# Shaping a nanobody interface against the HigA antidote protein

This site poses a problem of mixed chemistry: leucine, isoleucine, methionine and phenylalanine side chains sit among charged and polar groups, spread over helices and loops. A binder has to cover the greasy parts without burying polar atoms that have no partner. The target is a bacterial addiction module antidote protein of the HigA family, possibly one domain of it, and the binder is a nanobody.

Target sequence: MIPENRLPTSPGEILLEEFLKPLGITQTMLATHLSIPVRRVNDIVKGKRAVSLETAQLLAGAFRTTPQFWMNAQTAHDLATHRIEVEVEPLVKVA

Starting nanobody: QVQLQESGGGLVQPGGSLRLSCAASGRTSGTIGSSWFRQAPGKEREFVAVAIGVGSTTFYADSVQGRFTVSRDDAKNTVYLQMNSLKPEDTAVYYCAILIRRGPYSWASYWGQGTQVTVSA

All structures and binding outcomes here are computational estimates, and none has been measured. Residues are numbered sequentially along each chain, not by an antibody scheme. Every swap is in the nanobody, and each variant is built on and compared with the best design so far.

## CDR3 and the target's aromatic side chains

L99P is predicted to bind far more weakly. The original CDR3 leucine rests against target F19, P22 and L23, whereas the proline variant has no reliable bound arrangement. Proline shortens the hydrophobic reach and constrains the backbone, and either could be responsible. Leucine stays.

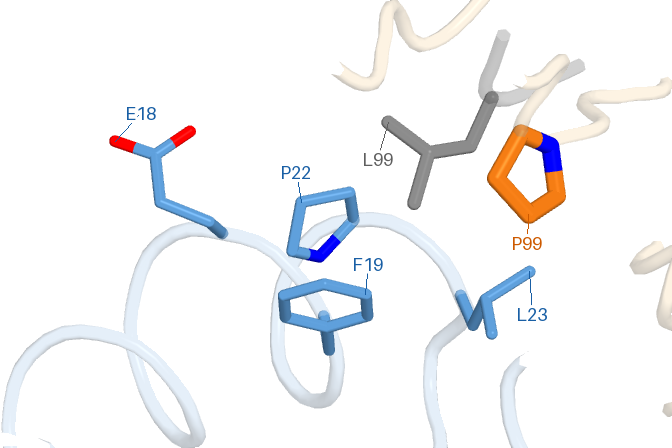
L99P is shown near target E18, F19, P22 and L23, with the old side chain gray, the new one orange and target residues blue. Each close-up shows one of several predicted models, with close polar atoms joined by dashes; some don't hold up in repeat predictions, and the text doesn't count them.

R101L, also in CDR3, leaves predicted binding about the same. The arginine only skims target R64, T65, T66 and F69, while leucine settles against T65 and F69. Other contacts come and go, including the loss of binder Y105 against target F69, so the changes may cancel. The swap is not kept.

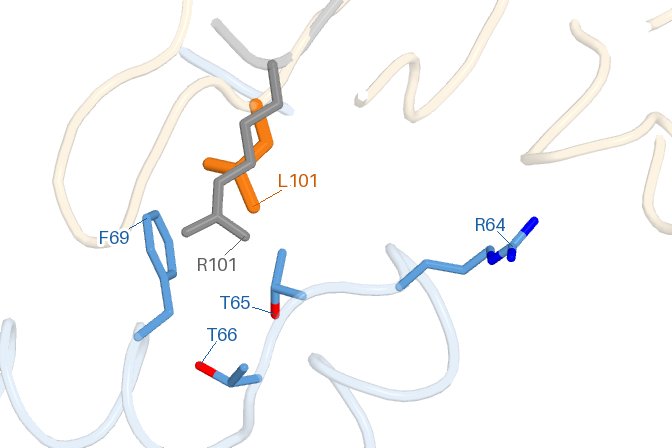
R101L is shown beside target R64, T65, T66 and F69.

## The base of CDR2 and the middle of CDR3

With V50H and P104D together, the modelled interaction gets much weaker. Binder V50 in CDR2 lies against target L23 and I25, and P104 in CDR3 grazes target F69. The variant cannot be placed with confidence. Both swaps bring polar groups toward greasy surfaces, but their effects cannot be separated, and neither is retained.

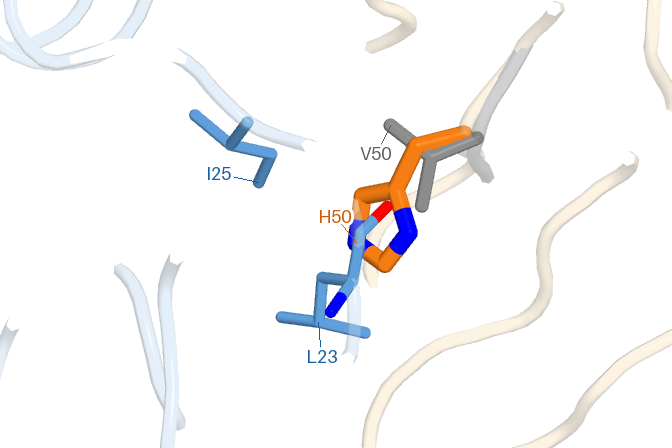
V50H is overlaid on the earlier design's pose, next to target L23 and I25.

V50L alone is predicted to diminish binding sharply. Leucine preserves the hydrophobic character that valine offers target L23 and I25, yet no dependable complex emerges. Being greasy is apparently not enough here, and valine stays.

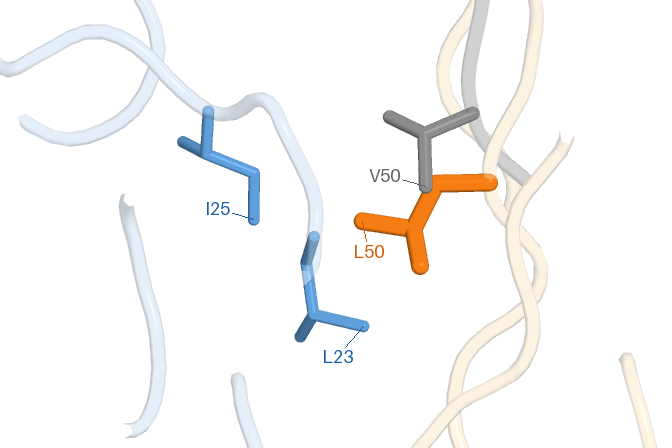
V50L is shown with target L23 and I25.

V50F is predicted to bind far more weakly too. Valine's fit against target L23 and I25 again gives way to an uncertain pose. Histidine, leucine and phenylalanine are all larger than valine and lack its beta branch, which suggests that space or local backbone preference limits this position. The starting design remains the best so far.

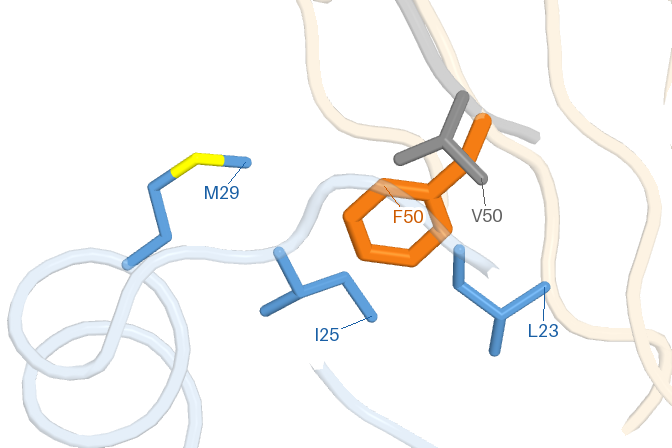
V50F is shown among target L23, I25 and M29.

P104L makes essentially no difference to predicted binding. Leucine, like proline, only brushes target F69, although binder W107 picks up a contact with target I14. The position seems too peripheral for added hydrophobic surface to matter, and proline is retained.

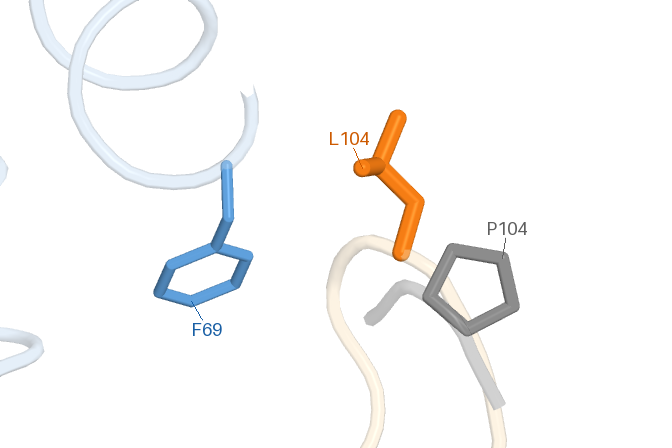
P104L is shown near target F69.

## The rim around target E18 and R64

Combining T31W, S35V and W107Y is predicted to diminish binding greatly. Beforehand, binder T31 in CDR1 grazes target R64, S35 hydrogen-bonds to the backbone of target L23, and W107 in CDR3 covers target E18, F19 and F69. The variant has no trustworthy pose and is dropped. Valine cannot supply serine's hydrogen bond, but that is only one possible cause among three swaps.

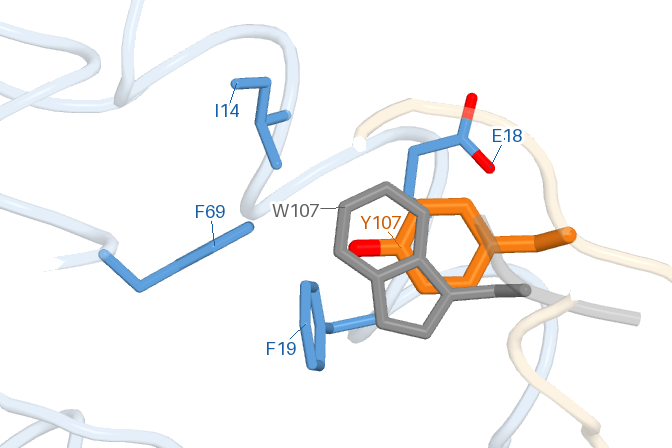
W107Y is shown with target I14, E18, F19 and F69.

Combining V54P and W107Q is predicted to boost binding. In CDR2, proline leans on target R64, which valine hardly reached. Glutamine gives up tryptophan's contact with target F69 but stays against E18 and F19, and it hydrogen-bonds to E18, as suits an amide facing a carboxylate. Binder Y105 also gains a hydrogen bond to target N72, while F47 loses touch with target L23. Neither swap can claim the gain alone, and both carry forward.

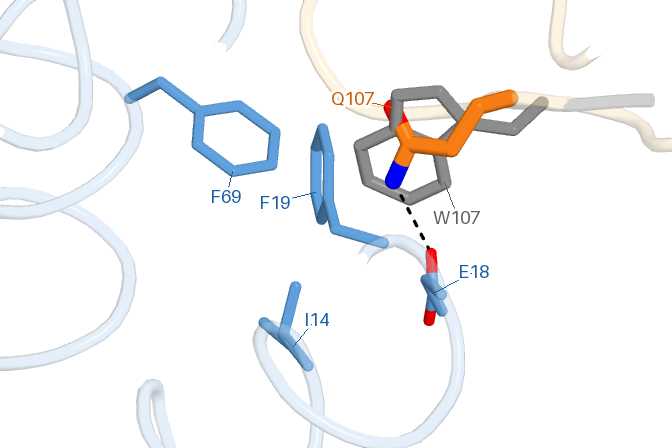
W107Q is shown beside target I14, E18, F19 and F69.

With R101Y and Q107H, the modelled interaction becomes far weaker. Tyrosine keeps the contacts that arginine now makes with target T65 and F69, and adds hydrogen bonding to the side chain and backbone of T66. Histidine touches target E18, F19 and F69 but lacks glutamine's hydrogen bond. The contacts look richer overall and do not readily explain so large a drop. Both swaps are discarded.

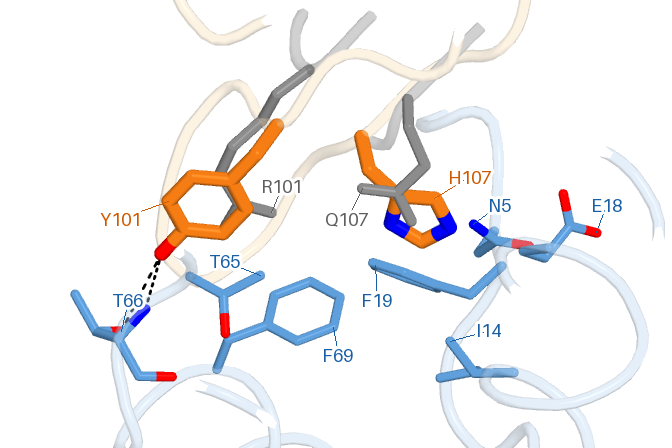
Q107H and R101Y are shown with target residues including E18, F19, T65, T66 and F69.

## The patch between target I25 and F63

I32V in CDR1 leaves the modelled interaction roughly unchanged. Isoleucine reaches target F19 and F63, while the shorter valine reaches only F63, so this residue's contact with F19 seems dispensable. The best design so far keeps isoleucine.

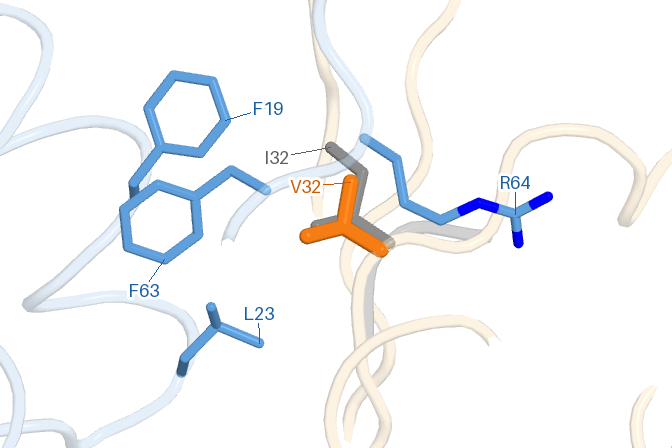
I32V is shown near target F19, L23, F63 and R64.

I32V together with I52F and T57S is predicted to bind more tightly. In CDR2, binder I52 touches only target I25, whereas phenylalanine spans I25, L30, H33 and F63. Binder S57 preserves threonine's contact with target H33 and adds a hydrogen bond to it, and V32 lies against target F63 and R64. Binder P54 shifts from target R64 to G61, and the Y105 bond to target N72 disappears. An aromatic ring covering a largely hydrophobic patch is a plausible source of the gain, though this variant does not isolate it. All three swaps are kept.

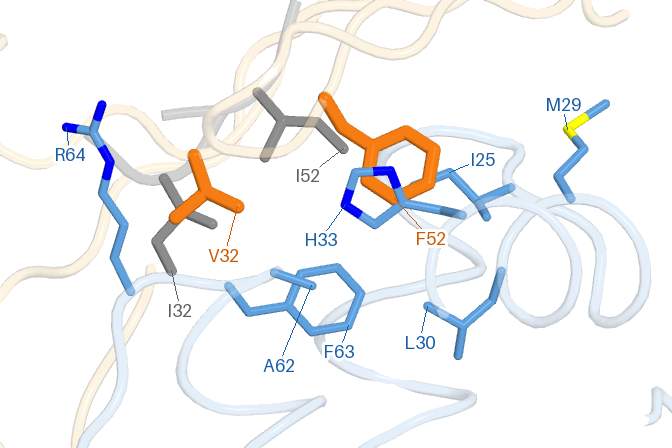
I52F and I32V are shown with target residues including I25, L30, H33, F63 and R64.

The combination of S35L, V50Y and R101V is predicted to bind much more weakly. It replaces the serine bonded to target L23's backbone, the valine against target I25 and the arginine along target R64 and T65. No convincing pose results, and the swaps are dropped. Crowding at binder position 50 would fit the earlier variants, but the other changes may contribute.

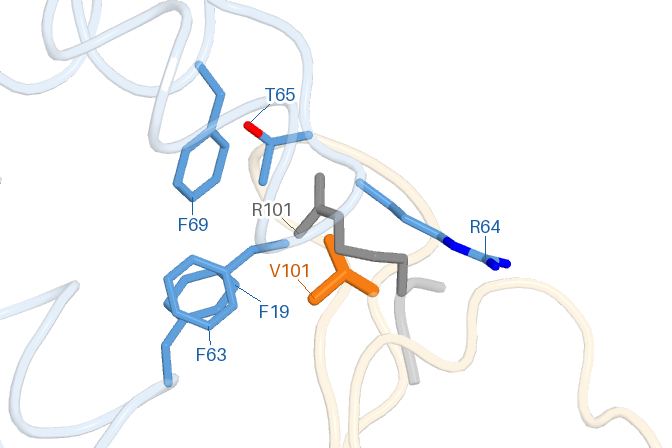
R101V is overlaid on the earlier design's pose, near target F19, F63, R64, T65 and F69.

F59E with I98P greatly weakens the modelled interaction. Binder F59 in CDR2 rests on target M29 and T32, while I98 in CDR3 scarcely meets target L23. The variant's placement is uncertain. A charge beside methionine could be costly, as could a proline that distorts the base of CDR3. Neither is adopted.

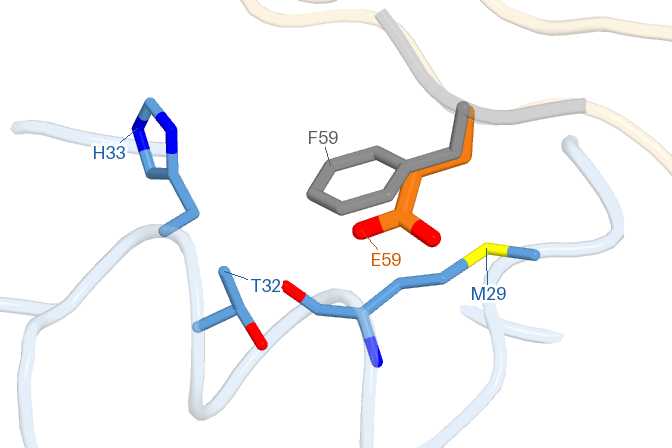
F59E is overlaid on the earlier design's pose, beside target M29, T32 and H33.

F52Y, S57T and F59V together are predicted to diminish binding severely. The residues they replace cover target I25, M29, L30, T32, H33 and F63, and the new ones yield no reliable complex. Tyrosine may push a hydroxyl into a greasy patch, and valine may fall short of target M29, but the individual costs are unknown. The best design so far stands.

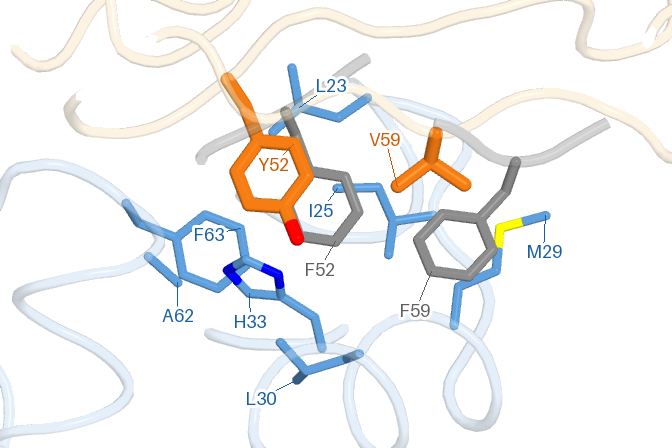
F52Y and F59V are shown with target residues including I25, M29, L30, H33 and F63.

## The edge at target P22

S109L is predicted to boost binding. The CDR3 serine makes only glancing contact with target P22, whereas leucine sits against its nonpolar ring. Binder Q107 meanwhile loses its hydrogen bond and packing with target E18, so the new hydrophobic contact appears to outweigh that loss. Leucine carries forward.

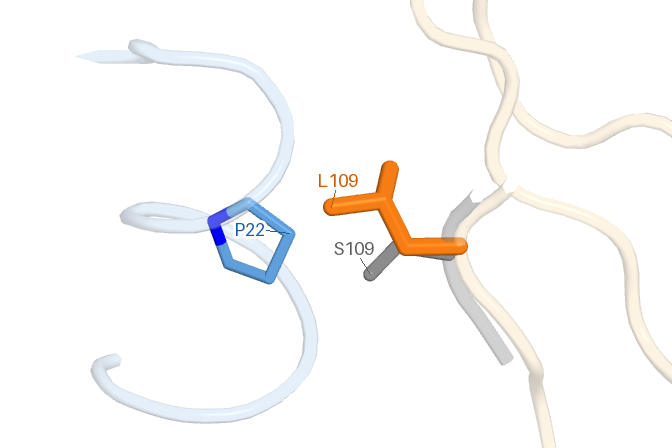
S109L is shown next to target P22.

## The stretch from target G61 to T65

P54F with R101Q is predicted to bind far more weakly. Phenylalanine trades proline's contacts with target G61 and A62 for R64. Glutamine keeps target T65 but loses arginine's packing on R64 and hydrogen bond to its backbone. Binder F52 also slips off target L30. Either swap could be responsible, and neither is kept.

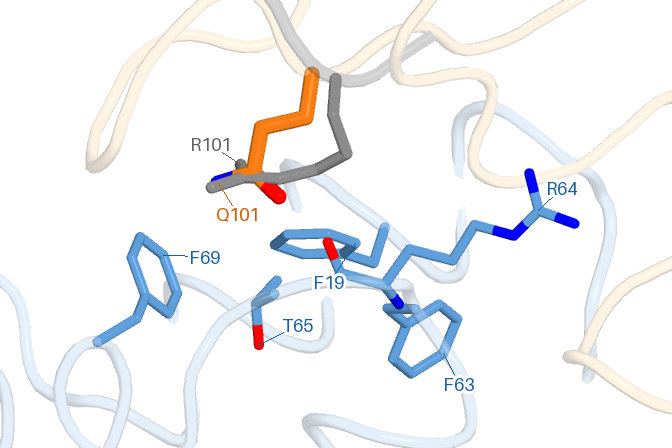
R101Q is shown near target F19, F63, R64, T65 and F69.

With F52G alone, the modelled interaction gets much weaker. Glycine makes no consistent contact where the ring bridged target I25, L30, H33 and F63. Binder P54 also loses target G61, and R101 loses its hold on target R64, suggesting that the ring helps seat other parts of the interface. Phenylalanine stays.

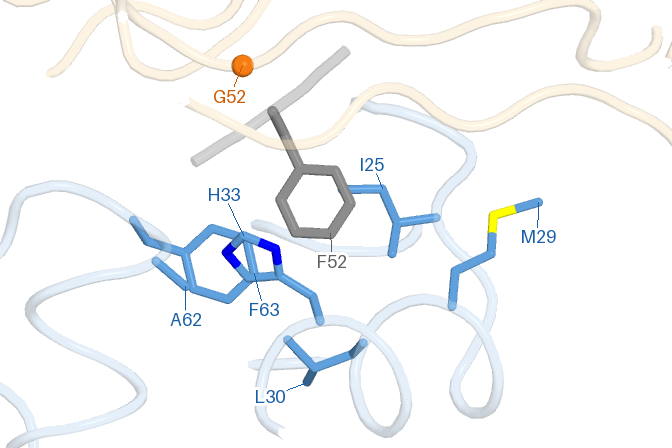
F52G is shown among target I25, M29, L30, H33, A62 and F63.

R101V alone is predicted to diminish binding. Arginine lies along target R64 and T65 and bonds to the R64 backbone, while valine merely grazes these residues, F19 and F63. Valine probably lacks the reach. The longer leucine was tolerated earlier, in a design where arginine was only loosely engaged. Arginine is retained.

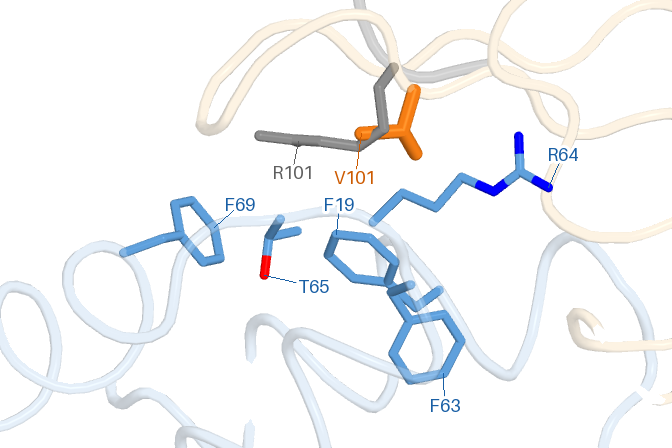
R101V is shown beside target F19, F63, R64, T65 and F69.

V32P with P54T is predicted to bind more weakly. The new CDR1 proline adds target F19 to valine's contact with F63, but threonine loses the hold that P54 has on target G61 and A62. Binder G53 gains a backbone hydrogen bond to target A62, and F52 moves onto A62 and off target L30 and F63. That displacement may be the cost, though it cannot be assigned to either swap. Both are dropped.

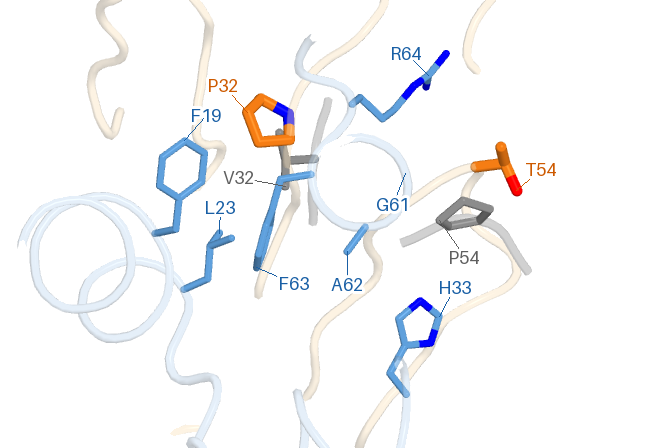
V32P and P54T are shown with target residues including F19, G61, A62, F63 and R64.

## The whole interface

The best design overall carries I32V, I52F, V54P, T57S, W107Q and S109L. It is predicted to bind far more tightly than the starting nanobody, and its interface is modelled with confidence.

Final nanobody: QVQLQESGGGLVQPGGSLRLSCAASGRTSGTVGSSWFRQAPGKEREFVAVAFGPGSSTFYADSVQGRFTVSRDDAKNTVYLQMNSLKPEDTAVYYCAILIRRGPYSQALYWGQGTQVTVSA

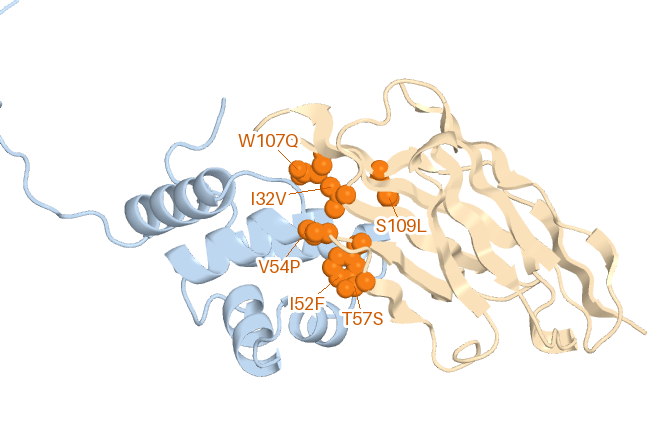
The final complex is shown with the target pale blue, the binder pale orange and side chains that differ from the start as orange spheres.

The predictions favor a hydrophobic center with carefully matched sizes. On the binder, that means phenylalanine at 52 across target I25, L30, H33 and F63, compact valine at 50 against target I25, leucine at 99 on target F19 and L23, and leucine at 109 on target P22. Binder F37, F47 and F59 extend the cover over target L23, G24, M29 and T32, while valine or isoleucine at binder position 32 meets target F63.

Around that center, the favored design uses small hydroxyl side chains at 35 and 57 to bond to target L23's backbone and to H33, and a long arginine at 101 to reach target R64's backbone. Proline at 54 and glutamine at 107 are supported as a pair.

The predictions argue against enlarging binder position 50, removing the ring at 52, shortening 101 to valine or putting proline at 99. Replacing binder S35, F59 or P54 also looks risky, though that evidence comes only from combined swaps.